# Reshaping a minibinder for dephospho-CoA kinase

An isoleucine near the C-terminus of a Bacteroidota dephospho-CoA kinase offers a binder an oily foothold, on a site formed mostly by two helices. Our candidate partner is a 63-residue helical minibinder. Every structure and outcome here is computed, and none has been tested in the lab.

Target sequence: MLRVGITGGIGSGKSTVCRIFETLGVPVYYADEEAKKLISNDANVKAEIIKLLGEEAYLNGDYNVPFVKKAVFQDASLLTSLNGIVHPAVKEHAMEWMEAHADKPYVLKEAAIMKKGTDLDKIIYVSASEEIRLARILERDTERTEEEIRAIMKNQFSPAYFEEISDFIIENENDLLIPQVLAIHQKLITS

Starting binder: SEEDRLVAYAIRVQALIKGDDPNRRKNIRKAIEQLEDWLENSDDPDIREFIRILIKVLEEKLQ

The two are predicted to dock like this:
Amino acid sequence: MLRVGITGGIGSGKSTVCRIFETLGVPVYYADEEAKKLISNDANVKAEIIKLLGEEAYLNGDYNVPFVKKAVFQDASLLTSLNGIVHPAVKEHAMEWMEAHADKPYVLKEAAIMKKGTDLDKIIYVSASEEIRLARILERDTERTEEEIRAIMKNQFSPAYFEEISDFIIENENDLLIPQVLAIHQKLITS
Amino acid sequence: SEEDRLVAYAIRVQALIKGDDPNRRKNIRKAIEQLEDWLENSDDPDIREFIRILIKVLEEKLQ
């Protein structure tokens, strides 16, 4: 079983690419979504968050997002401590999840940051020009300005870095995604 | 675009067939029929290939 990472800058459309792989029967691990599930449902994670932030972190059994946002805004060290609880739990859960799919030819892990030479065998980079990514973000995000979005993009990724570490590139600009996904899928299932 | 519509459709179909719904097999057969009609009315060779693969995946789930 190959452990395949999929990454891309904000607005690149990597979620859409992941959904295409899913329709082909490929298991996909969405790190941010699984973090939310762990925070809501995992007894050890909940206990550690309550120890850090107090019982008000949960309201009627549900994660109290407004309370947590206010607390971490007022004290940045709490955000670091919260990430110190959540990040290791997500890492362990992702490893267990991948082992549970060992009978599959490959699995995908979607994340914004990928490192060369880690627990991944292959990396897919979803690429789009800054202008196209900006247009996509502005269409869906009415709260941030173009300048704020460009500042985020400038600090997130180097295209040269992703081109260096990636085994495959999907271009999400003018070309169809499906033929590119199918070509990569075929290579991964015949390994 | 046709690709965007097909991807959105495929995602909805995957959501419908994941559960233990007693209508699961009926929903799979209905999706195959709709995809076969889509295939007959699509001109793009790459889109047509994807539709055929989706149909095959769904047929395997009926077995």
């Amino acid at each position: 079983m190959l452990r395949v990472g999929i990454t891309g800058g904000i607005g690149s459309g990597k979620s859409t690419v992941c959904r295409i792989f899913e329709t082909l029967g490929v298991p996909v691990y969405y790190a941010d979504e699984e973090a939310k599930k762990l925070i809501s449902n995992d007894a050890n994670v909940k206990a550690e968050i309550i120890k850090l932030l107090g019982e008000e972190a949960y309201l009627n059994g549900d994660y109290n997002v407004p309370f947590v946002k206010k607390a971490v805004f007022q004290d940045a060290s709490l955000l670091t401590s919260l990430n110190g609880i959540v990040h290791p739990a997500v890492k362990e859960h992702a490893m267990e999840w991948m082992e549970a799919h060992a009978d599959k030819p490959y699995v995908l892990k979607e994340a914004a940051i990928m490192k060369k030479g880690t627990d991944l065998d292959k990396i897919i980079y979803v690429s789009a020009s800054e202008e196209i990514r900006l247009a996509r973000i502005l269409e869906r995000d009415t709260e941030r300005t173009e300048e704020e979005i460009r500042a985020i993009m400038k600090n997130q990724f180097s295209p040269a870095y992703f081109e260096e570490i990636s085994d495959f590139i999907i271009e999400n600009e003018n070309d169809l995604l499906i033929p590119q996904v199918l070509a990569i899928h075929q290579k991964l299932i015949t390994s | 675009s046709e690709e965007d519509r097909l991807v959105a459709y495929a995602i909805r179909v995957q959501a419908l067939i994941k559960g233990d719904d007693p209508n699961r097999r009926k929903n799979i057969r209905k999706a195959i029929e709709q995809l076969e009609d889509w295939l007959e009315n699509s001109d793009d060779p790459d889109i047509r290939e994807f539709i055929r693969i989706l149909i095959k995946v769904l047929e395997e789930k009926l077995q």

That isoleucine is the target's Ile178. The binder's first and third helices cover it, along with target residues including Ile20, Thr23 and Leu182. Each design modifies the best so far, called the working design.

## Glu3→Ala + Asp46→Glu

The binder's Glu3, in helix 1, rests against target Leu176, Leu177 and Ile178 and hydrogen-bonds to the backbone of the latter two. Its Asp46, in helix 3, touches target Pro179. What if the first shrinks and the second lengthens?

Prediction: The effect is negative. No reliable binding pose emerges. Alanine cannot make those hydrogen bonds, but either replacement could be responsible.

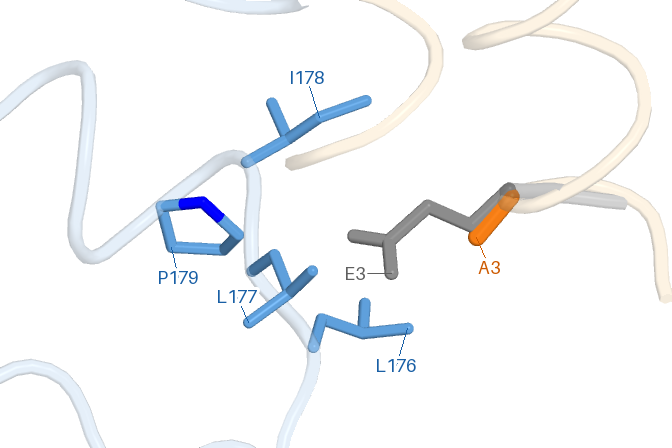
Glu3→Ala, with the old side chain gray, the new one orange, and target Leu176 through Pro179 blue. The close-ups each come from a single predicted structure, whose polar contacts are dashed; the text goes by what most predictions agree on, which may be fewer bonds.

## Asp46→Phe

Would an aromatic ring suit target Pro179 better than the binder's small, charged Asp46?

Prediction: The replacement is damaging. The binder's placement becomes uncertain, perhaps because the ring is too bulky here.

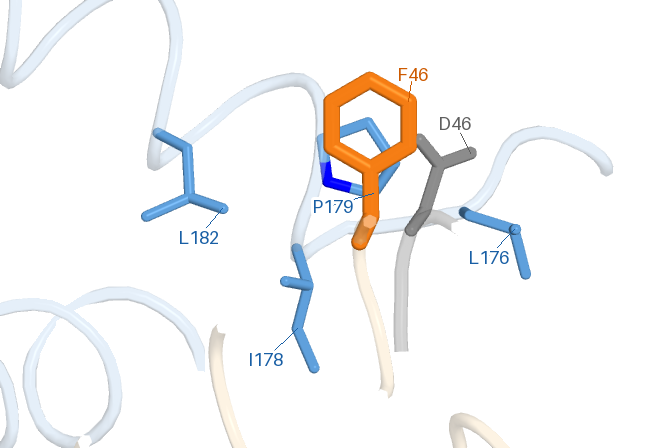
Asp46→Phe beside target Ile178, Pro179 and Leu182.

## Gln14→Asn + Phe50→Ser

On helix 1, binder Gln14 meets target Thr23. On helix 3, Phe50 nestles among target Ile20, Leu24, Ile178 and Leu182. How do smaller polar residues fare?

Prediction: Together they have a negative effect, leaving no dependable pose. Losing the ring's hydrophobic packing is a plausible cause, though the two replacements are not separated.

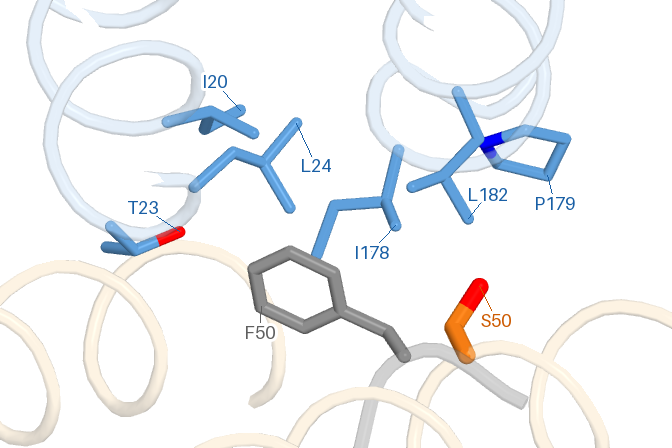
Phe50→Ser among target Ile20, Leu24, Ile178 and Leu182.

## Ile17→Val

Binder Ile17, in helix 1, makes no consistent contact with the target. Does trimming one carbon matter?

Prediction: The trim is advantageous, and Val17 joins the working design. Valine makes no lasting contact either, so the contacts do not explain the gain.

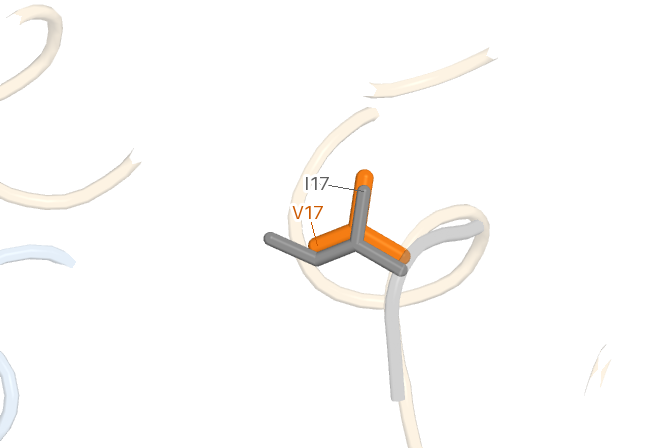
Ile17→Val, with no target residue near enough to show.

## Phe50→Trp

Binder Phe50 lies against target Ile20, Leu24, Ile178 and Leu182. What does a larger ring system do there?

Prediction: Tryptophan is severely damaging. The binder has no convincing placement, suggesting that the space between these side chains does not fit an indole.

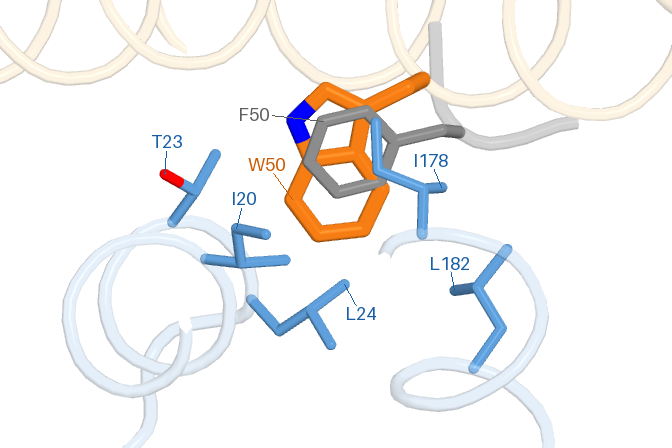
Phe50→Trp with target Ile20, Leu24, Ile178 and Leu182.

## Ile11→Glu

In helix 1, binder Ile11 leans on target Arg19. How does a negative charge do beside that arginine?

Prediction: The effect is negative, and the pose is unresolved. Arginine has a hydrocarbon stem as well as a charged tip, and nonpolar contact with it may be worth more than a possible salt bridge.

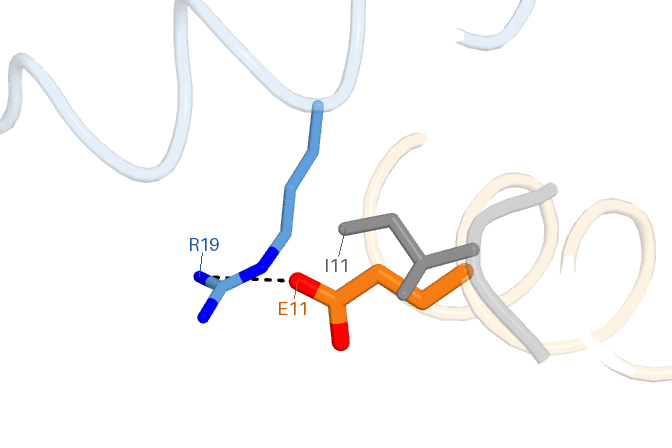
Ile11→Glu next to target Arg19.

## Ala10→Ile

The binder's Ala10, in helix 1, sets its methyl group against target Thr23. What happens with a larger, branched side chain?

Prediction: The replacement is damaging. Ile10 only grazes target Arg19 and Thr23. Binder Gln14 gains hydrogen bonds to Thr23 and the Arg19 backbone, and binder Phe50 reaches Thr23, but Val7 loses target Ile178 and Glu49 loses target Leu182. The added bulk may nudge the binder off the target's C-terminal helix.

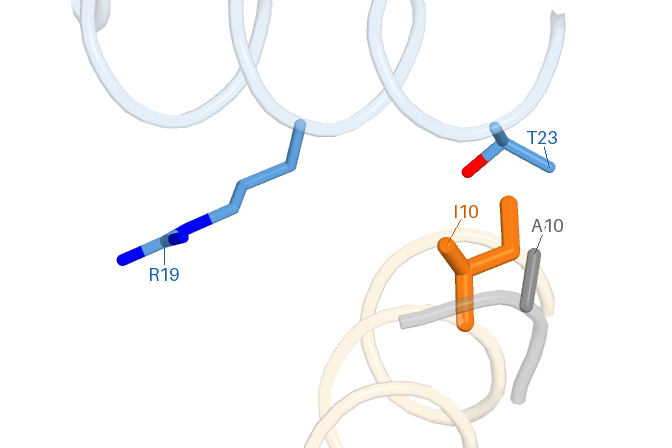
Ala10→Ile facing target Arg19 and Thr23.

## Asp46→Met

Binder Asp46 borders target Pro179. Is flexible, nonpolar methionine a match for the proline ring?

Prediction: Methionine has a negative effect, with no trustworthy pose. Glutamate, phenylalanine and methionine are all larger than aspartate, so this spot may prefer a short polar residue.

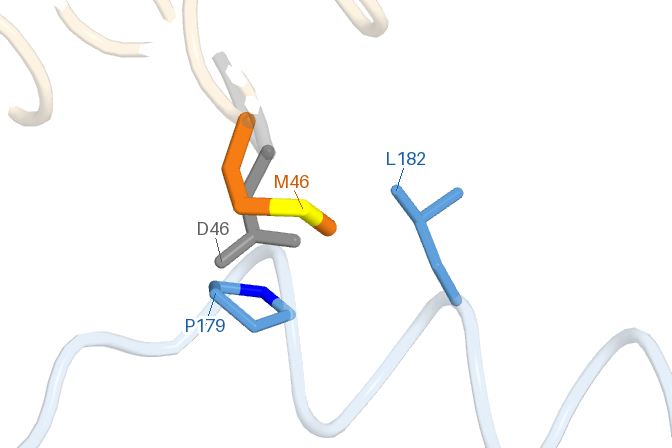
Asp46→Met near target Pro179 and Leu182.

## Glu3→Val + Ala10→Asn

Binder Glu3 hydrogen-bonds to the target backbone at Leu177 and Ile178, while Ala10 touches target Thr23. What if the first turns nonpolar and the second polar?

Prediction: The pair is strongly damaging, and no clear pose forms. Lost polar contacts at position 3, crowding at position 10, or both could be to blame.

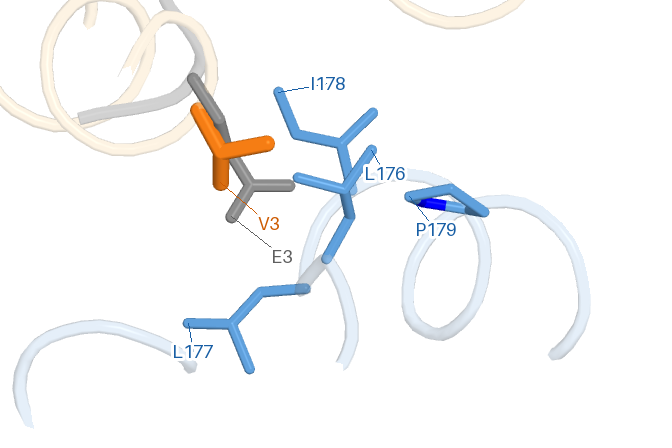
Glu3→Val overlaid on the earlier pose, beside target Leu176 through Pro179.

## Gln14→Ile

In the working design, Gln14 touches target Glu22 and hydrogen-bonds to its backbone. What comes of trading the amide for a hydrocarbon?

Prediction: The effect is positive, and Ile14 is carried forward. It settles against target Thr23, where covering the threonine's methyl group may be worth more than a hydrogen bond that competes with water.

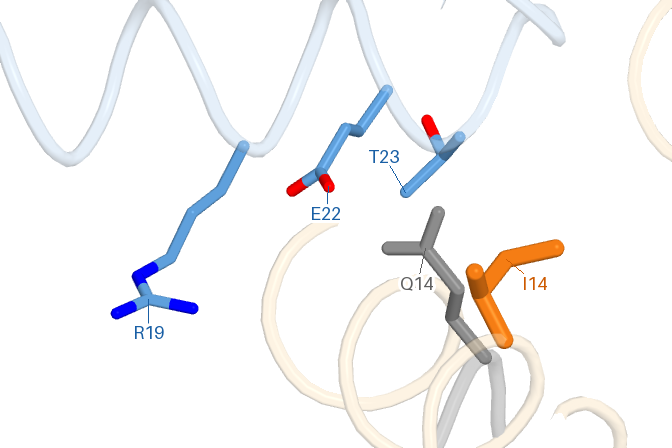
Gln14→Ile alongside target Arg19, Glu22 and Thr23.

## Glu3→His + Asn27→Tyr

Binder Glu3 still lies along target Leu176 to Ile178, bonding to the backbone, while Asn27 in helix 2 has no regular target contact. How do rings fare at both positions?

Prediction: The combination is advantageous, and both enter the working design. His3 keeps glutamate's packing and hydrogen bonds, and Tyr27 finds no steady partner.

Elsewhere, binder Leu6 gains target Ile178 and Ile14 gains target Glu22, while Lys18 nears the like-charged target Arg19. Binder Ala10, Asp46 and Glu49 lose their contacts. Neither replacement can be credited alone.

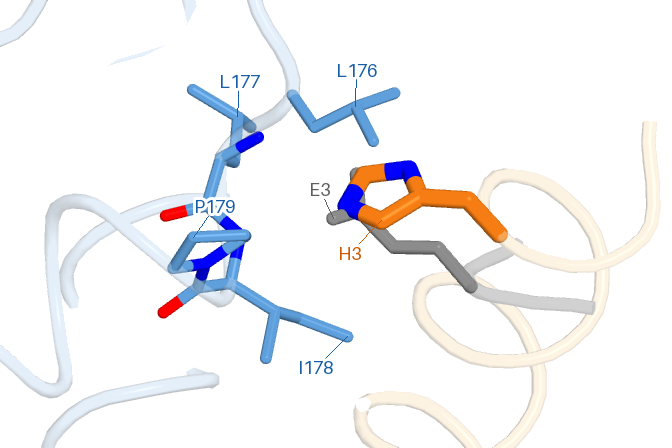
Glu3→His against target Leu176 through Pro179.

## His3→Phe

Binder His3 now touches target Leu176 and hydrogen-bonds to the backbone of Leu177 and Ile178. What about a ring without nitrogens?

Prediction: The effect is strongly negative. The binder cannot be placed with confidence, probably because this stretch of target backbone prefers a polar neighbor.

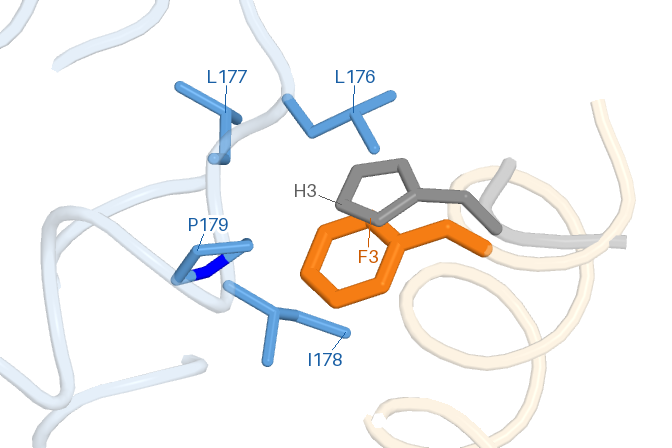
His3→Phe overlaid on the earlier pose, with target Leu176 through Pro179.

## Leu54→Arg

Binder Leu54, in helix 3, sits against target Thr23. How does a long, charged side chain compare?

Prediction: Arginine is highly damaging. The binder shifts, Arg54 holds no stable contact, and binder Phe50 and Val57 both lose Thr23. A charge seems to disrupt the nonpolar cover around that threonine.

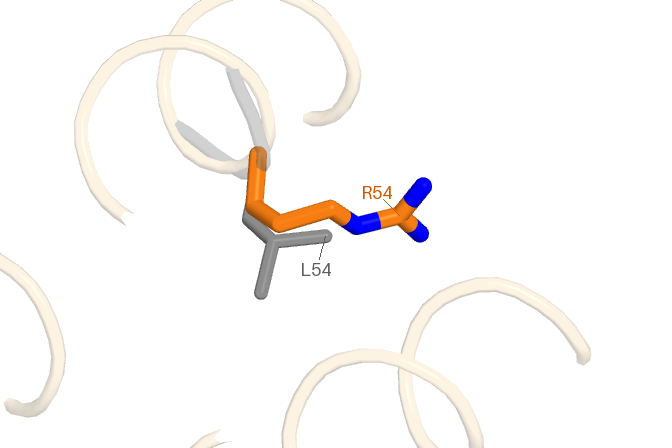
Leu54→Arg, with no target residue within drawing range.

## His3→Phe + Phe50→Tyr

Binder His3 bonds to the target backbone at Leu177 and Ile178, and Phe50 currently touches target Ile20, Thr23 and Ile178. What if one ring loses polarity while the other gains a hydroxyl?

Prediction: The result is strongly negative, with no settled pose. His3→Phe is already very damaging alone, so tyrosine's own effect is unknown.

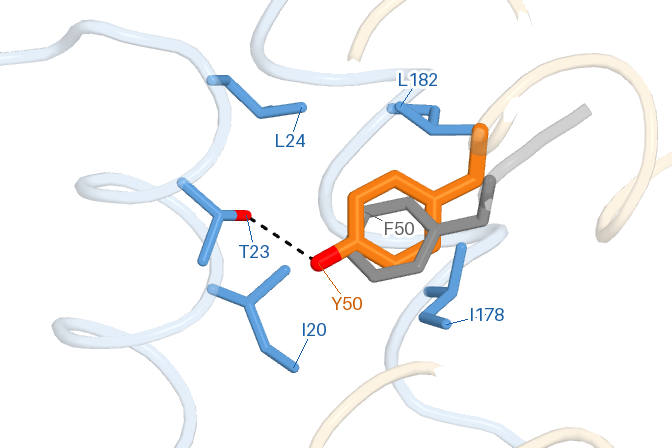
Phe50→Tyr amid target Ile20, Thr23, Leu24, Ile178 and Leu182.

## Phe50→Val

Can a smaller hydrophobic residue take over binder Phe50's contacts with target Ile20, Thr23 and Ile178?

Prediction: Valine is very damaging, and the pose becomes unreliable. It is probably too short to bridge the two target helices. Alongside the tryptophan result, this suggests that size and shape matter as well as oiliness.

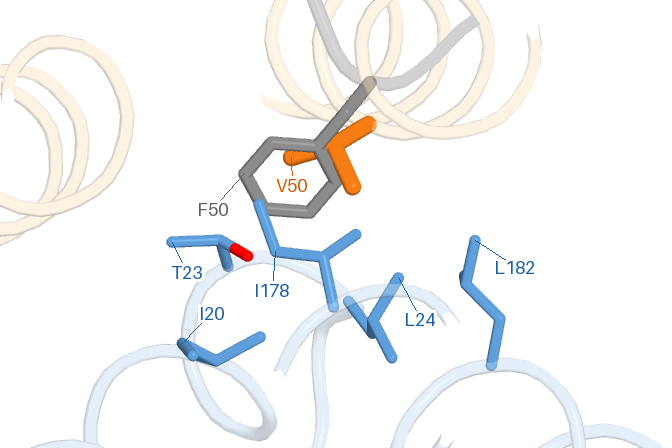
Phe50→Val facing target Ile20, Thr23, Leu24, Ile178 and Leu182.

## Leu16→Lys

Binder Leu16, in helix 1, has no persistent target contact. What does a positive charge do here?

Prediction: Lysine is advantageous and stays in the working design. It has no steady target contact itself, but binder Ala10 regains target Thr23, and His3 and Asp46 meet target Pro179. His3 also gives up target Leu177 and its backbone hydrogen bonds, so those bonds appear dispensable. Any benefit seems indirect, and the contacts leave its cause open.

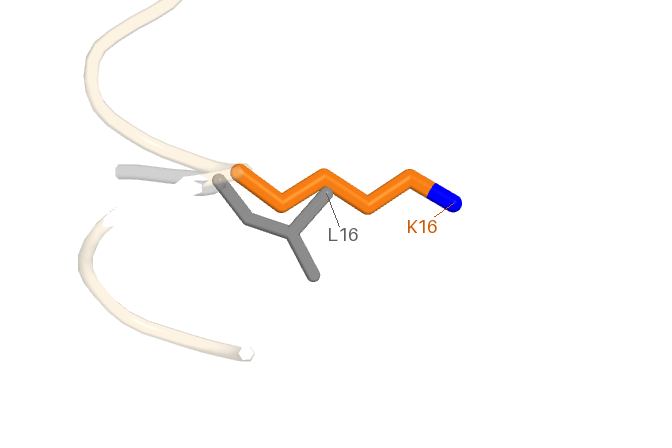
Leu16→Lys, with no target residue close enough to appear.

## Ile47→Phe

Binder Ile47, in helix 3, just brushes target Ile178. What happens with an aromatic side chain of longer reach?

Prediction: The effect is strongly negative, and no credible pose remains. The ring may crowd the binder's own Phe50, one helical turn away, or disturb its helix packing.

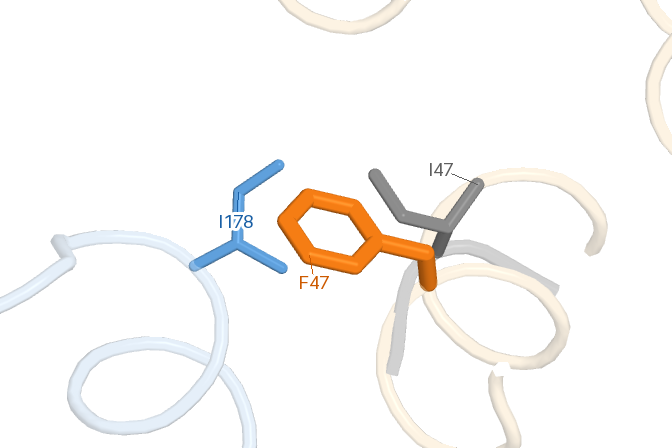
Ile47→Phe overlaid on the earlier pose, near target Ile178.

## What this target wants from a binder

The best design combines Glu3→His + Gln14→Ile + Leu16→Lys + Ile17→Val + Asn27→Tyr. It is predicted to be far better than the start, with a confidently modelled interface.

Final binder: SEHDRLVAYAIRVIAKVKGDDPNRRKYIRKAIEQLEDWLENSDDPDIREFIRILIKVLEEKLQ

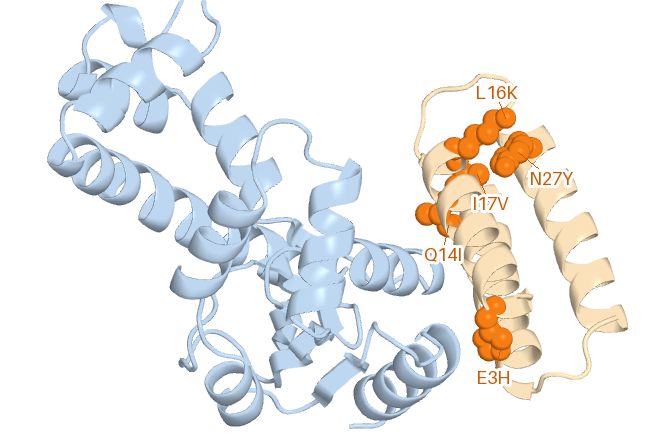
The final complex, with the target pale blue, the binder pale orange and the replaced side chains as orange spheres.

The predictions favor phenylalanine at binder position 50, spanning target Ile20, Leu24, Ile178 and Leu182. Around it they favor a nonpolar face. Binder Ala10, Ile14 and Leu54 surround target Thr23, Leu6 and Val7 cover target Ile178, Ile53 and Val57 meet target Leu24, and Ile11 lies against target Arg19.

At the rim, they favor a polar residue at binder position 3, histidine or glutamate, and a short aspartate at 46 beside target Pro179. Binder Lys18 adds a modelled salt bridge to target Glu22. Positions off the interface deserve attention too, as Lys16 and Val17 show.

The predictions argue against shrinking or enlarging binder Phe50, adding bulk at 10, 46 or 47, placing glutamate at 11 or arginine at 54, and making position 3 nonpolar.